The target is a macro domain-containing protein from Nocardia.

Target sequence: MAYRAEETGQRGVLQSCYRRCLEVADELGALSLAVPAIATGTYGFPSDQAAGIAIATIRSTPTSVRRIRIVAFDEPTHTALANALNKAESSETRLG

Starting nanobody (VHH), numbered sequentially along the chain rather than by an antibody scheme: EVQLVESGGGTVQPGGSLRLSCEVSGTISSIYAMGWDRQAPGKQRELVATISRDGKIDYADSVKGRFAISRDKDKNTVYLEMNNLKPEDTAVYYCDVVVRYPRRGIFEFSWGQGTQVTVSS

Computed backbone of the complex, before any changes:
């Protein structure tokens, strides 16, 4: 899915994508969910920021889903997700 | 499949302490990280602390110096020692486990039902 390059708008749309996946899963009564890692390459949104948003959104969204798989289809995205998973919330994006 | 059971929540006075436990069972072949999240009423869920398989630890700034995460080296059990508790620490605390499947490009999050911590004066 491709988004505009504006940082604030891209963050909100990306967050909404992951939130909506969880909302639909809840409406269906699903306890597990698999999602692709959403790429933002050609629109200038860095993959490390996209990964950070994915992880933070999944961890912060209330849901009845108890198991979520994130699938990365390329090495940079997989590495970005791994790096985002090793950080607590406030280390990069909130307080600096 | 991974199964998680949190325990140790309760009601304490400000300044008090609690210790949360999370027992992880099932098919636990590729655990990448374990951690604790919390959600207060009307707030977003936030990551509180993480510990990786190789022992690297990270904390949210709001809990540094007061909370300590640890892991039983012989089990997949993770603990959160919470000291000097404040009313703003009141939340449901969730254990999370991340499993990594690098050849398949998959990270799998699992978390439990949560345990309530209430800090009230």
């Amino acid at each position: 899915m491709a988004y505009r390059a504006e940082e604030t708008g891209q963050r909100g749309v990306l967050q909404s994508c992951y939130r909506r996946c969880l909302e639909v899963a809840d409406e269906l009564g699903a306890l597990s969910l698999a999602v692709p890692a959403i790429a933002t390459g050609t629109y200038g949104f860095p993959s490390d920021q996209a990964a950070g948003i994915a992880i933070a959104t999944i961890r912060s969204t209330p849901t009845s889903v108890r198991r979520i798989r994130i699938v990365a289809f390329d090495e940079p995205t997989h590495t970005a997700l791994a790096n985002a998973l090793n950080k607590a919330e406030s280390s990069e994006t909130r307080l600096g | 499949e991974v199964q998680l059971v949190e325990s140790g929540g309760g009601t304490v006075q400000p300044g008090g302490s609690l210790r949360l436990s999370c027992e992880v069972s099932g098919t636990i072949s590729s655990i990448y990280a374990m951690g604790w999240d919390r959600q207060a009423p009307g707030k977003q869920r936030e990551l509180v602390a993480t510990i990786s398989r190789d022992g690297k630890i990270d904390y949210a700034d709001s809990v540094k110096g007061r909370f300590a995460i640890s892991r039983d080296k012989d089990k997949n059990t993770v603990y959160l020692e919470m000291n000097n508790l404040k009313p703003e620490d009141t939340a449901v605390y969730y254990c999370d486990v991340v499993v990594r499947y690098p050849r398949r490009g998959i990270f799998e999050f699992s978390w439990g039902q949560g345990t309530q911590v209430t800090v009230s004066s």

All structures and effects on binding described here are computed predictions, not measurements.

## Trial 1: D58N

The replacement D58N, in the binder's CDR2, has a positive predicted effect. The aspartate lies against target K87 and A88 and hydrogen-bonds to the A88 backbone. Asparagine keeps the A88 interactions and gives up K87. Elsewhere, binder D96 gains a salt bridge to target R59, while binder L47 loses contact with target A88. A neutral amide may suit a spot near the acidic target E89 better than a carboxylate, though the new salt bridge could also contribute. This design becomes the current lead.

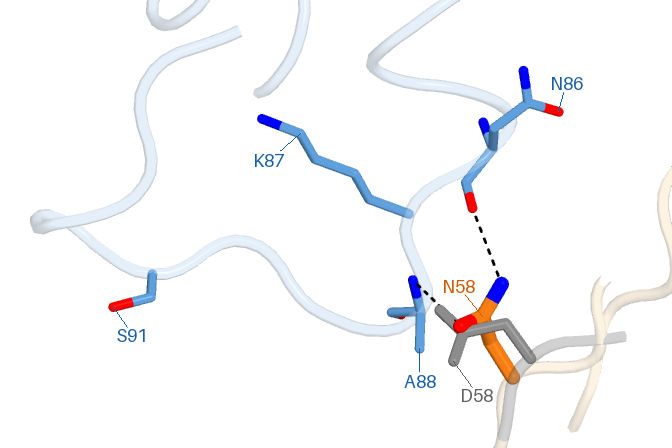
D58N near target N86, K87, A88 and S91, with the old side chain in gray, the new one in orange and target residues in blue. The close-ups each come from a single predicted structure, whose polar contacts are dashed; some don't hold up in repeat predictions, and the text doesn't count them.

## Trial 2: R100L

For R100L, in CDR3, the predicted effect is neutral. The arginine rests against target H78 and hydrogen-bonds to it, whereas leucine only grazes target L85. Losing the H78 interaction at no evident cost suggests that it contributes little. The current lead keeps R100.

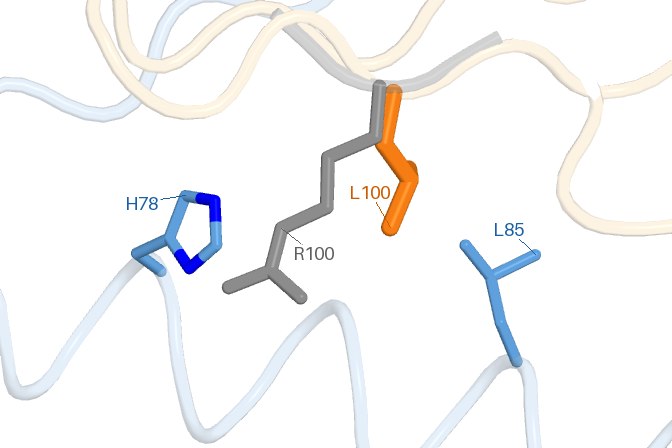
R100L with target H78 and L85.

## Trial 3: A33S

A33S changes CDR1, and its predicted effect is positive. Alanine has no consistent contact with the target, while the serine hydroxyl hydrogen-bonds to the helix residue E89. A small donor next to a target carboxylate is a plausible source of the gain. It comes despite lost contacts between binder Y32 and target A82, binder L47 and target R59, and binder W111 and target I58. The current lead now carries D58N/A33S.

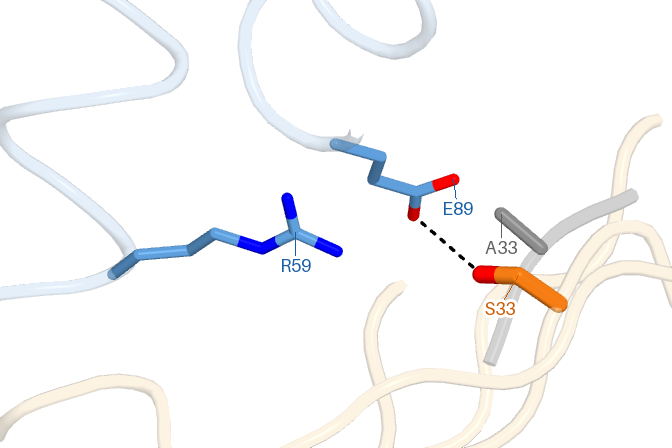
A33S with target R59 and E89.

## Trial 4: F109L

Replacing CDR3 residue F109 with leucine leaves predicted binding about the same. The phenylalanine sits among target I55, I70 and L85, a hydrophobic patch where helices meet a strand, and its backbone hydrogen-bonds to target I68. Leucine keeps the backbone bond and the L85 contact but no longer reaches I55 or I70. Binder I106 picks up target V71, and the bond from binder S33 to target E89 disappears. A smaller nonpolar side chain seems adequate here, but the current lead retains F109.

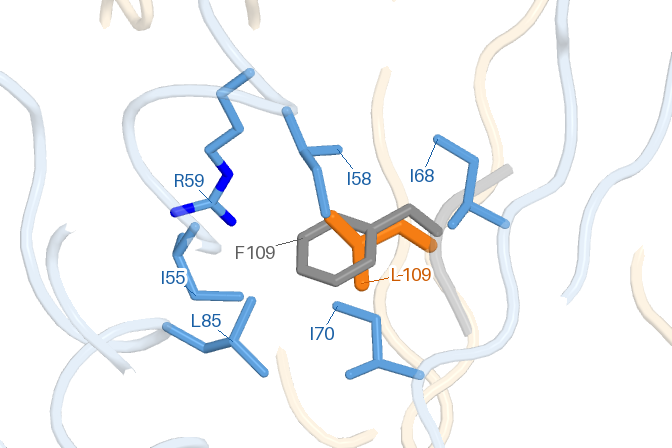
F109L among target I55, I58, R59, I68, I70 and L85.

## Trial 5: R100S

R100S comes out neutral in the prediction. Serine gives up the arginine's interactions with target H78 and finds no lasting partner. Since both leucine and serine are tolerated, position 100 probably carries little of the interface. The bond from binder S33 to target E89 is again absent without a net penalty, so that bond may not be the whole explanation for trial 3. The current lead is unchanged.

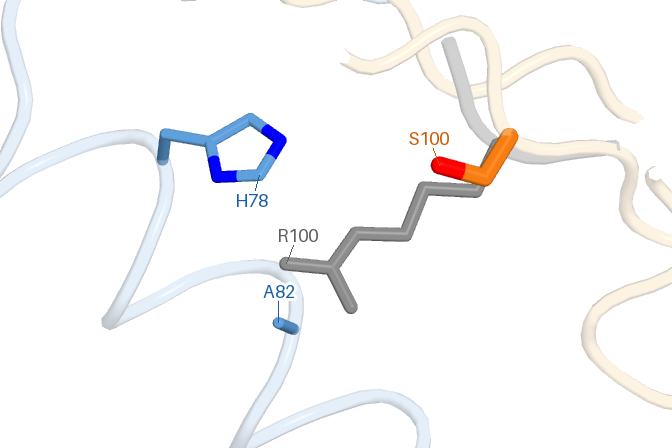
R100S with target H78 and A82.

## Trial 6: V98L

The predicted effect of V98L, in CDR3, is strongly negative. Valine makes only light contact with target R59 and L85. Leucine presses more fully against L85, but binder F109 loses its own contact with that residue. Binder R45 also loses its packing against target S60, and binder S33 its bond to target E89. The larger side chain probably crowds its neighbours, so a gain in local contact disturbs the wider fit. V98 stays.

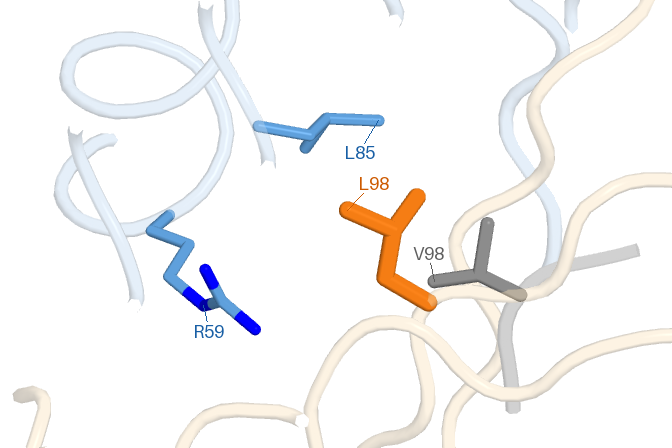
V98L with target R59 and L85.

## Trial 7: S110Y

With S110Y, at the end of CDR3, predicted binding hardly moves. Serine hydrogen-bonds to R67 on the target strand, and tyrosine does the same while also lying against the arginine. However, binder V2 loses its backbone hydrogen bond to target R67, and binder E108 no longer packs against that residue. Other contacts shift both ways. The ring seems to trade existing interactions for new ones, and the replacement is not carried forward.

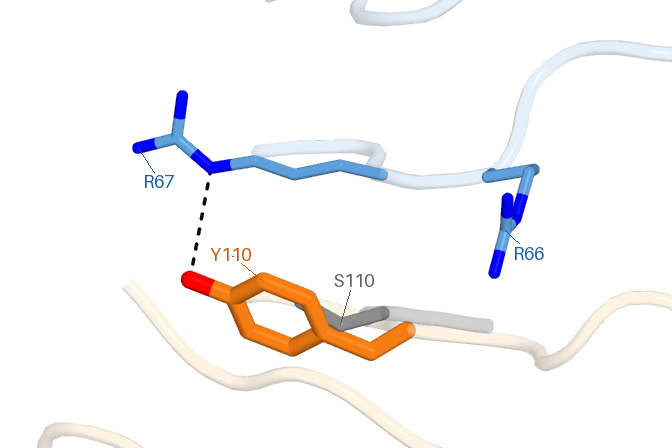
S110Y with target R66 and R67.

## Trial 8: F109Q

F109Q has a large negative predicted effect. Glutamine preserves the backbone bond to target I68 but loses the side-chain contacts with target I55, I70 and L85. Binder R45 also loses its packing against target S60 and its bond to the target T63 backbone. Because leucine is tolerated here, the likely requirement is nonpolar character rather than an aromatic ring. An amide is costly to bury among aliphatic side chains that offer it no hydrogen-bond partner. The current lead keeps F109.

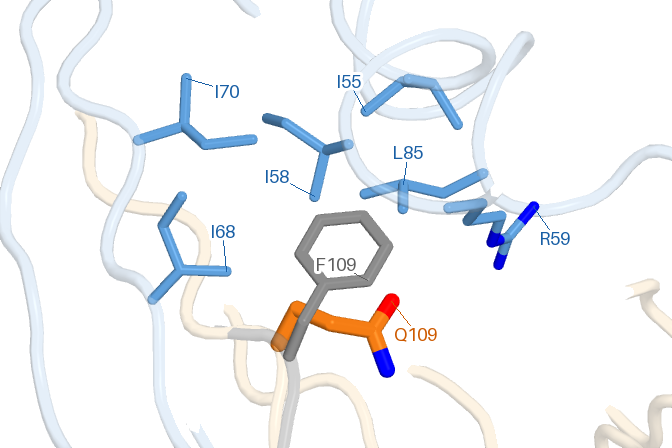
F109Q among target I55, I58, R59, I68, I70 and L85.

## Trial 9: V98M

For V98M, the predicted effect is negative. Like leucine, methionine turns valine's light touch on target L85 into firmer contact. Binder F109 gains target I58, but binder R100 leaves target H78 and binder R45 again loses its packing against target S60. Both larger side chains fare worse than valine, which suggests limited room. Methionine's flexibility may explain why it costs less than leucine. The current lead stands.

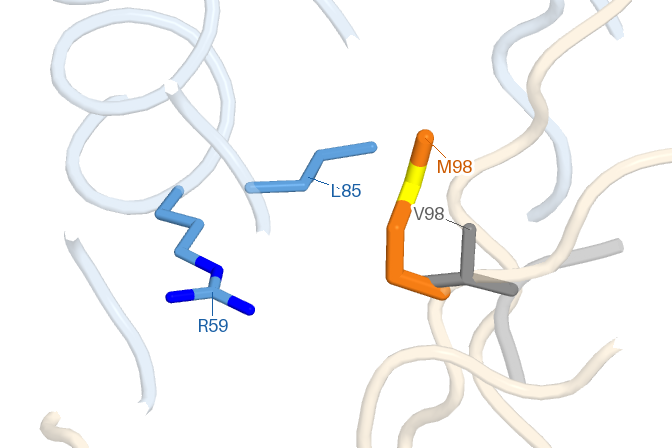
V98M with target R59 and L85.

## Trial 10: R104Y/E108H

Together, the CDR3 replacements R104Y/E108H have a strongly negative predicted effect. Binder R104 sits close to the like-charged target R69, and tyrosine removes that pairing without making a steady contact of its own. Binder E108 forms salt bridges with target R67 and R69, whereas histidine only rests against R69. In CDR1, Y32 and S33 lose their hydrogen bonds to target N86 and E89, respectively. The lost salt bridges are a plausible cause, but this trial cannot separate the replacements. Neither is kept.

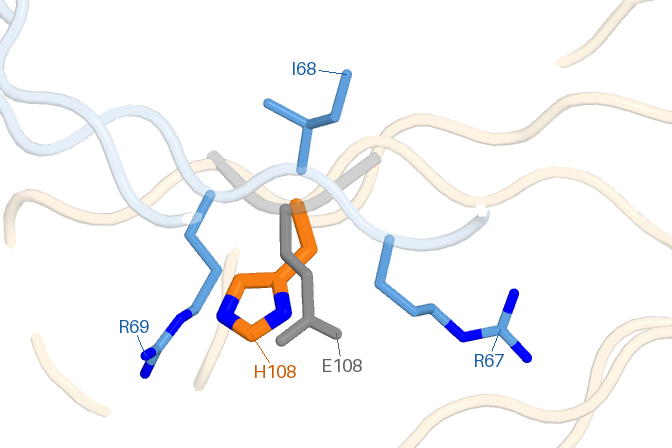
E108H with target R67, I68 and R69.

## Trial 11: V98T/F107Y

V98T/F107Y alters CDR3, and the predicted effect is negative by a wide margin. Threonine, close to valine in size, brings a polar group against target L85. Binder F107 nestles among target H78, L81, A82 and L85, with a backbone hydrogen bond to target I70. Tyrosine keeps all of this and adds hydrogen bonds to the side chain and backbone of H78, while binder R100 loses that residue. Both replacements put hydroxyls into largely nonpolar surroundings, which may cost more than the new bonds repay. Their shares cannot be told apart here, and the current lead is retained.

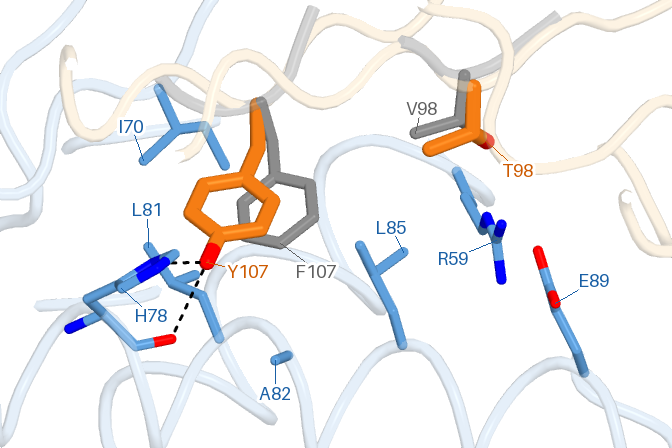
F107Y and V98T with target R59, I70, H78, L81, A82, L85 and E89.

## Trial 12: F107Q

The prediction for F107Q is negative. Glutamine holds the backbone bond to target I70, stays against target H78 and L81, and adds a hydrogen bond to the H78 backbone. It loses target A82 and L85, although binder R100 moves onto A82. A polar bond apparently does not make up for the ring's broad nonpolar coverage of this helix. F107 remains in the current lead.

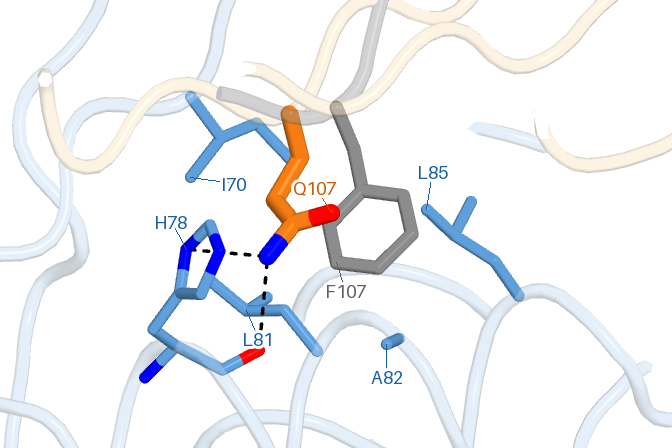
F107Q among target I70, H78, L81, A82 and L85.

## Trial 13: E108L

E108L produces a negative predicted effect. Leucine still lies against target R67 and R69 but cannot form the glutamate's salt bridges. Binder Y32 also loses its hydrogen bond to target N86, and the contacts of binder R45 rearrange. With position 108 changed alone, the result suggests that negative charge matters between these arginines. This fits trial 10, though it does not explain the larger loss there. The current lead keeps E108.

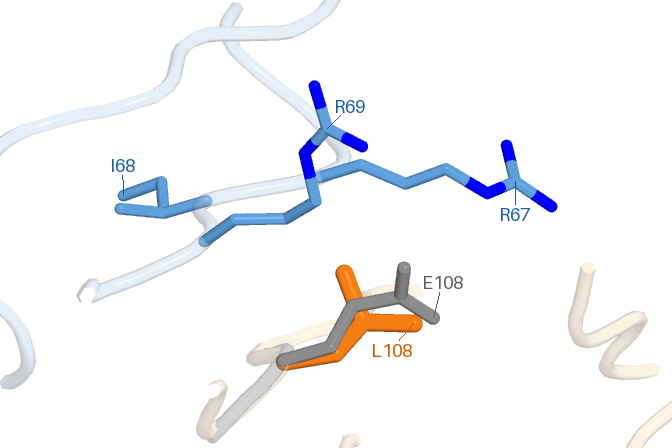
E108L with target R67, I68 and R69.

## Trial 14: F107Y

On its own, F107Y has a large negative predicted effect. Tyrosine keeps the backbone bond to target I70 and the contacts with target H78, L81, A82 and L85, so the local contacts do not explain the drop. Binder S33 loses its bond to target E89, but that also happens in neutral trials. The added hydroxyl makes no hydrogen bond to the target here and may be poorly accommodated in a snug, nonpolar site. F107Y could account for the loss in trial 11, leaving the effect of V98T unknown. The replacement is dropped.

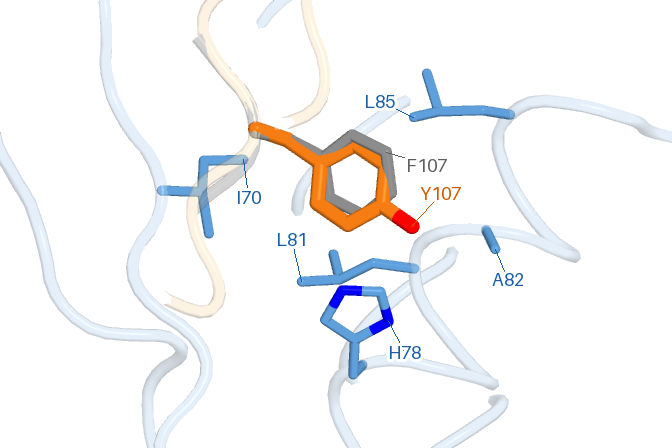
F107Y among target I70, H78, L81, A82 and L85.

## Trial 15: Y32F/G105L

The predicted effect is positive for Y32F/G105L, which changes CDR1 and CDR3. Binder Y32 touches target L85 and hydrogen-bonds to target N86. Phenylalanine gives up that bond and lies against A82 and L85. Binder G105 offers only a backbone hydrogen bond to target A72. Leucine preserves it and adds contact with target A72, D74, E75 and H78, where a loop runs into a helix. Binder L47 and I106 also regain target R59 and V71, respectively. Broader packing probably explains the gain, but neither replacement is tested alone. Both join the current lead.

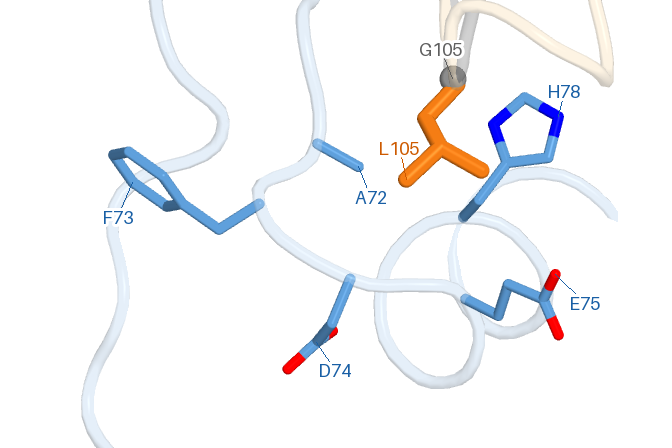
G105L with target A72, F73, D74, E75 and H78.

## Trial 16: S52T/F109L

S52T/F109L makes no appreciable difference to predicted binding. In CDR2, serine brushes target E89 and threonine brushes target N86, so position 52 remains peripheral. Leucine at 109 again keeps the backbone bond to target I68 and the L85 contact, while losing target I55, R59 and I70. Binder F32 gains contact with target N86, and binder V98 with target L85, which may compensate. The result agrees with trial 4, and the current lead stays as it is.

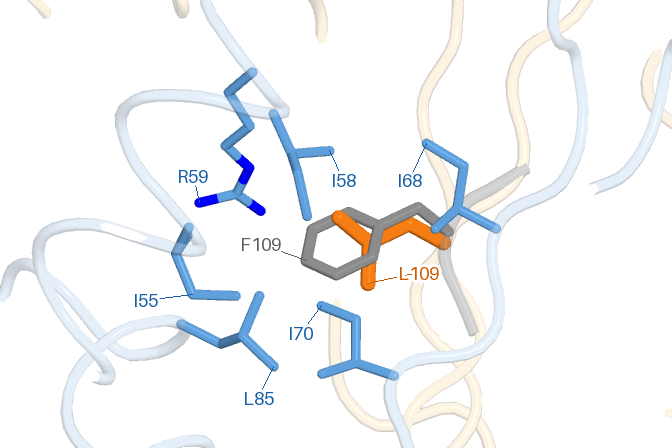
F109L among target I55, I58, R59, I68, I70 and L85.

## Trial 17: F107P

For F107P, the predicted effect is sharply negative. Proline retains a backbone hydrogen bond to target I70 and touches that residue, but loses target H78, L81, A82 and L85. Binder V98 and R100 settle against L85, while binder F32 loses target A82 and binder R45 loses target S60. Proline is probably too short to fill the phenylalanine's site, and its rigid backbone may also strain the pairing with the target strand. The current lead keeps F107.

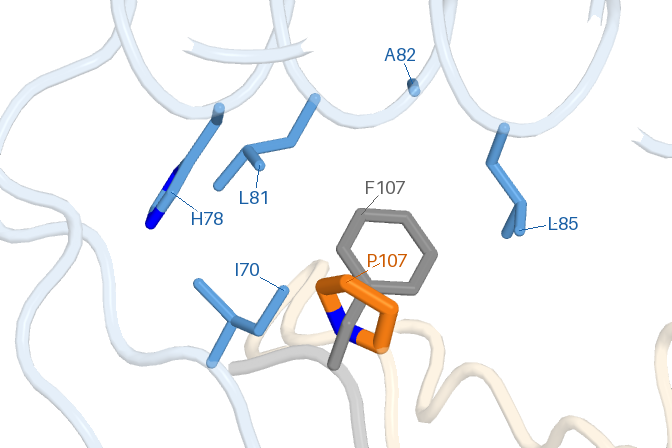
F107P among target I70, H78, L81, A82 and L85.

## The resulting design

The best design overall comes from trial 15 and carries Y32F/A33S/D58N/G105L. Its predicted effect relative to the start is strongly positive, and the modelled interface is confident.

Final sequence: EVQLVESGGGTVQPGGSLRLSCEVSGTISSIFSMGWDRQAPGKQRELVATISRDGKINYADSVKGRFAISRDKDKNTVYLEMNNLKPEDTAVYYCDVVVRYPRRLIFEFSWGQGTQVTVSS

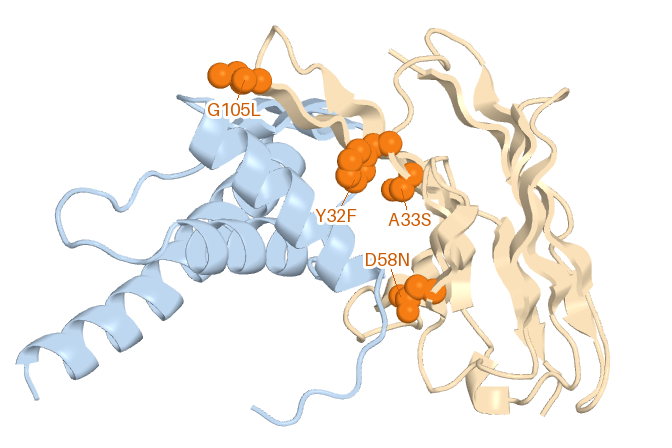
The whole final complex, with the target in pale blue, the binder in pale orange and the side chains that differ from the start as orange spheres.

## What this target favors

The predictions favor a binder that runs along the target's strand and covers the hydrophobic surface beside it. Binder positions 105, 107, 109 and 111 make backbone hydrogen bonds to target A72, I70, I68 and R66, respectively. Side chains then determine much of the fit. Position 107 favors phenylalanine against target H78, L81, A82 and L85. Position 109 needs a nonpolar side chain, either phenylalanine or leucine, near target L85. Position 108 favors glutamate between target R67 and R69, and position 98 favors the compact valine over larger residues.

Around this core, the predictions favor small, neutral hydrogen-bonding side chains near target A88 and E89, namely binder S33 and N58. They also favor the nonpolar binder residues F32 and L105, taken as a pair. Binder positions 100 and 110 tolerate the replacements tried without gaining from them.

The changes to avoid, by these predictions, are tyrosine, glutamine or proline at binder position 107, glutamine at 109, loss of the negative charge at 108, and extra bulk at 98.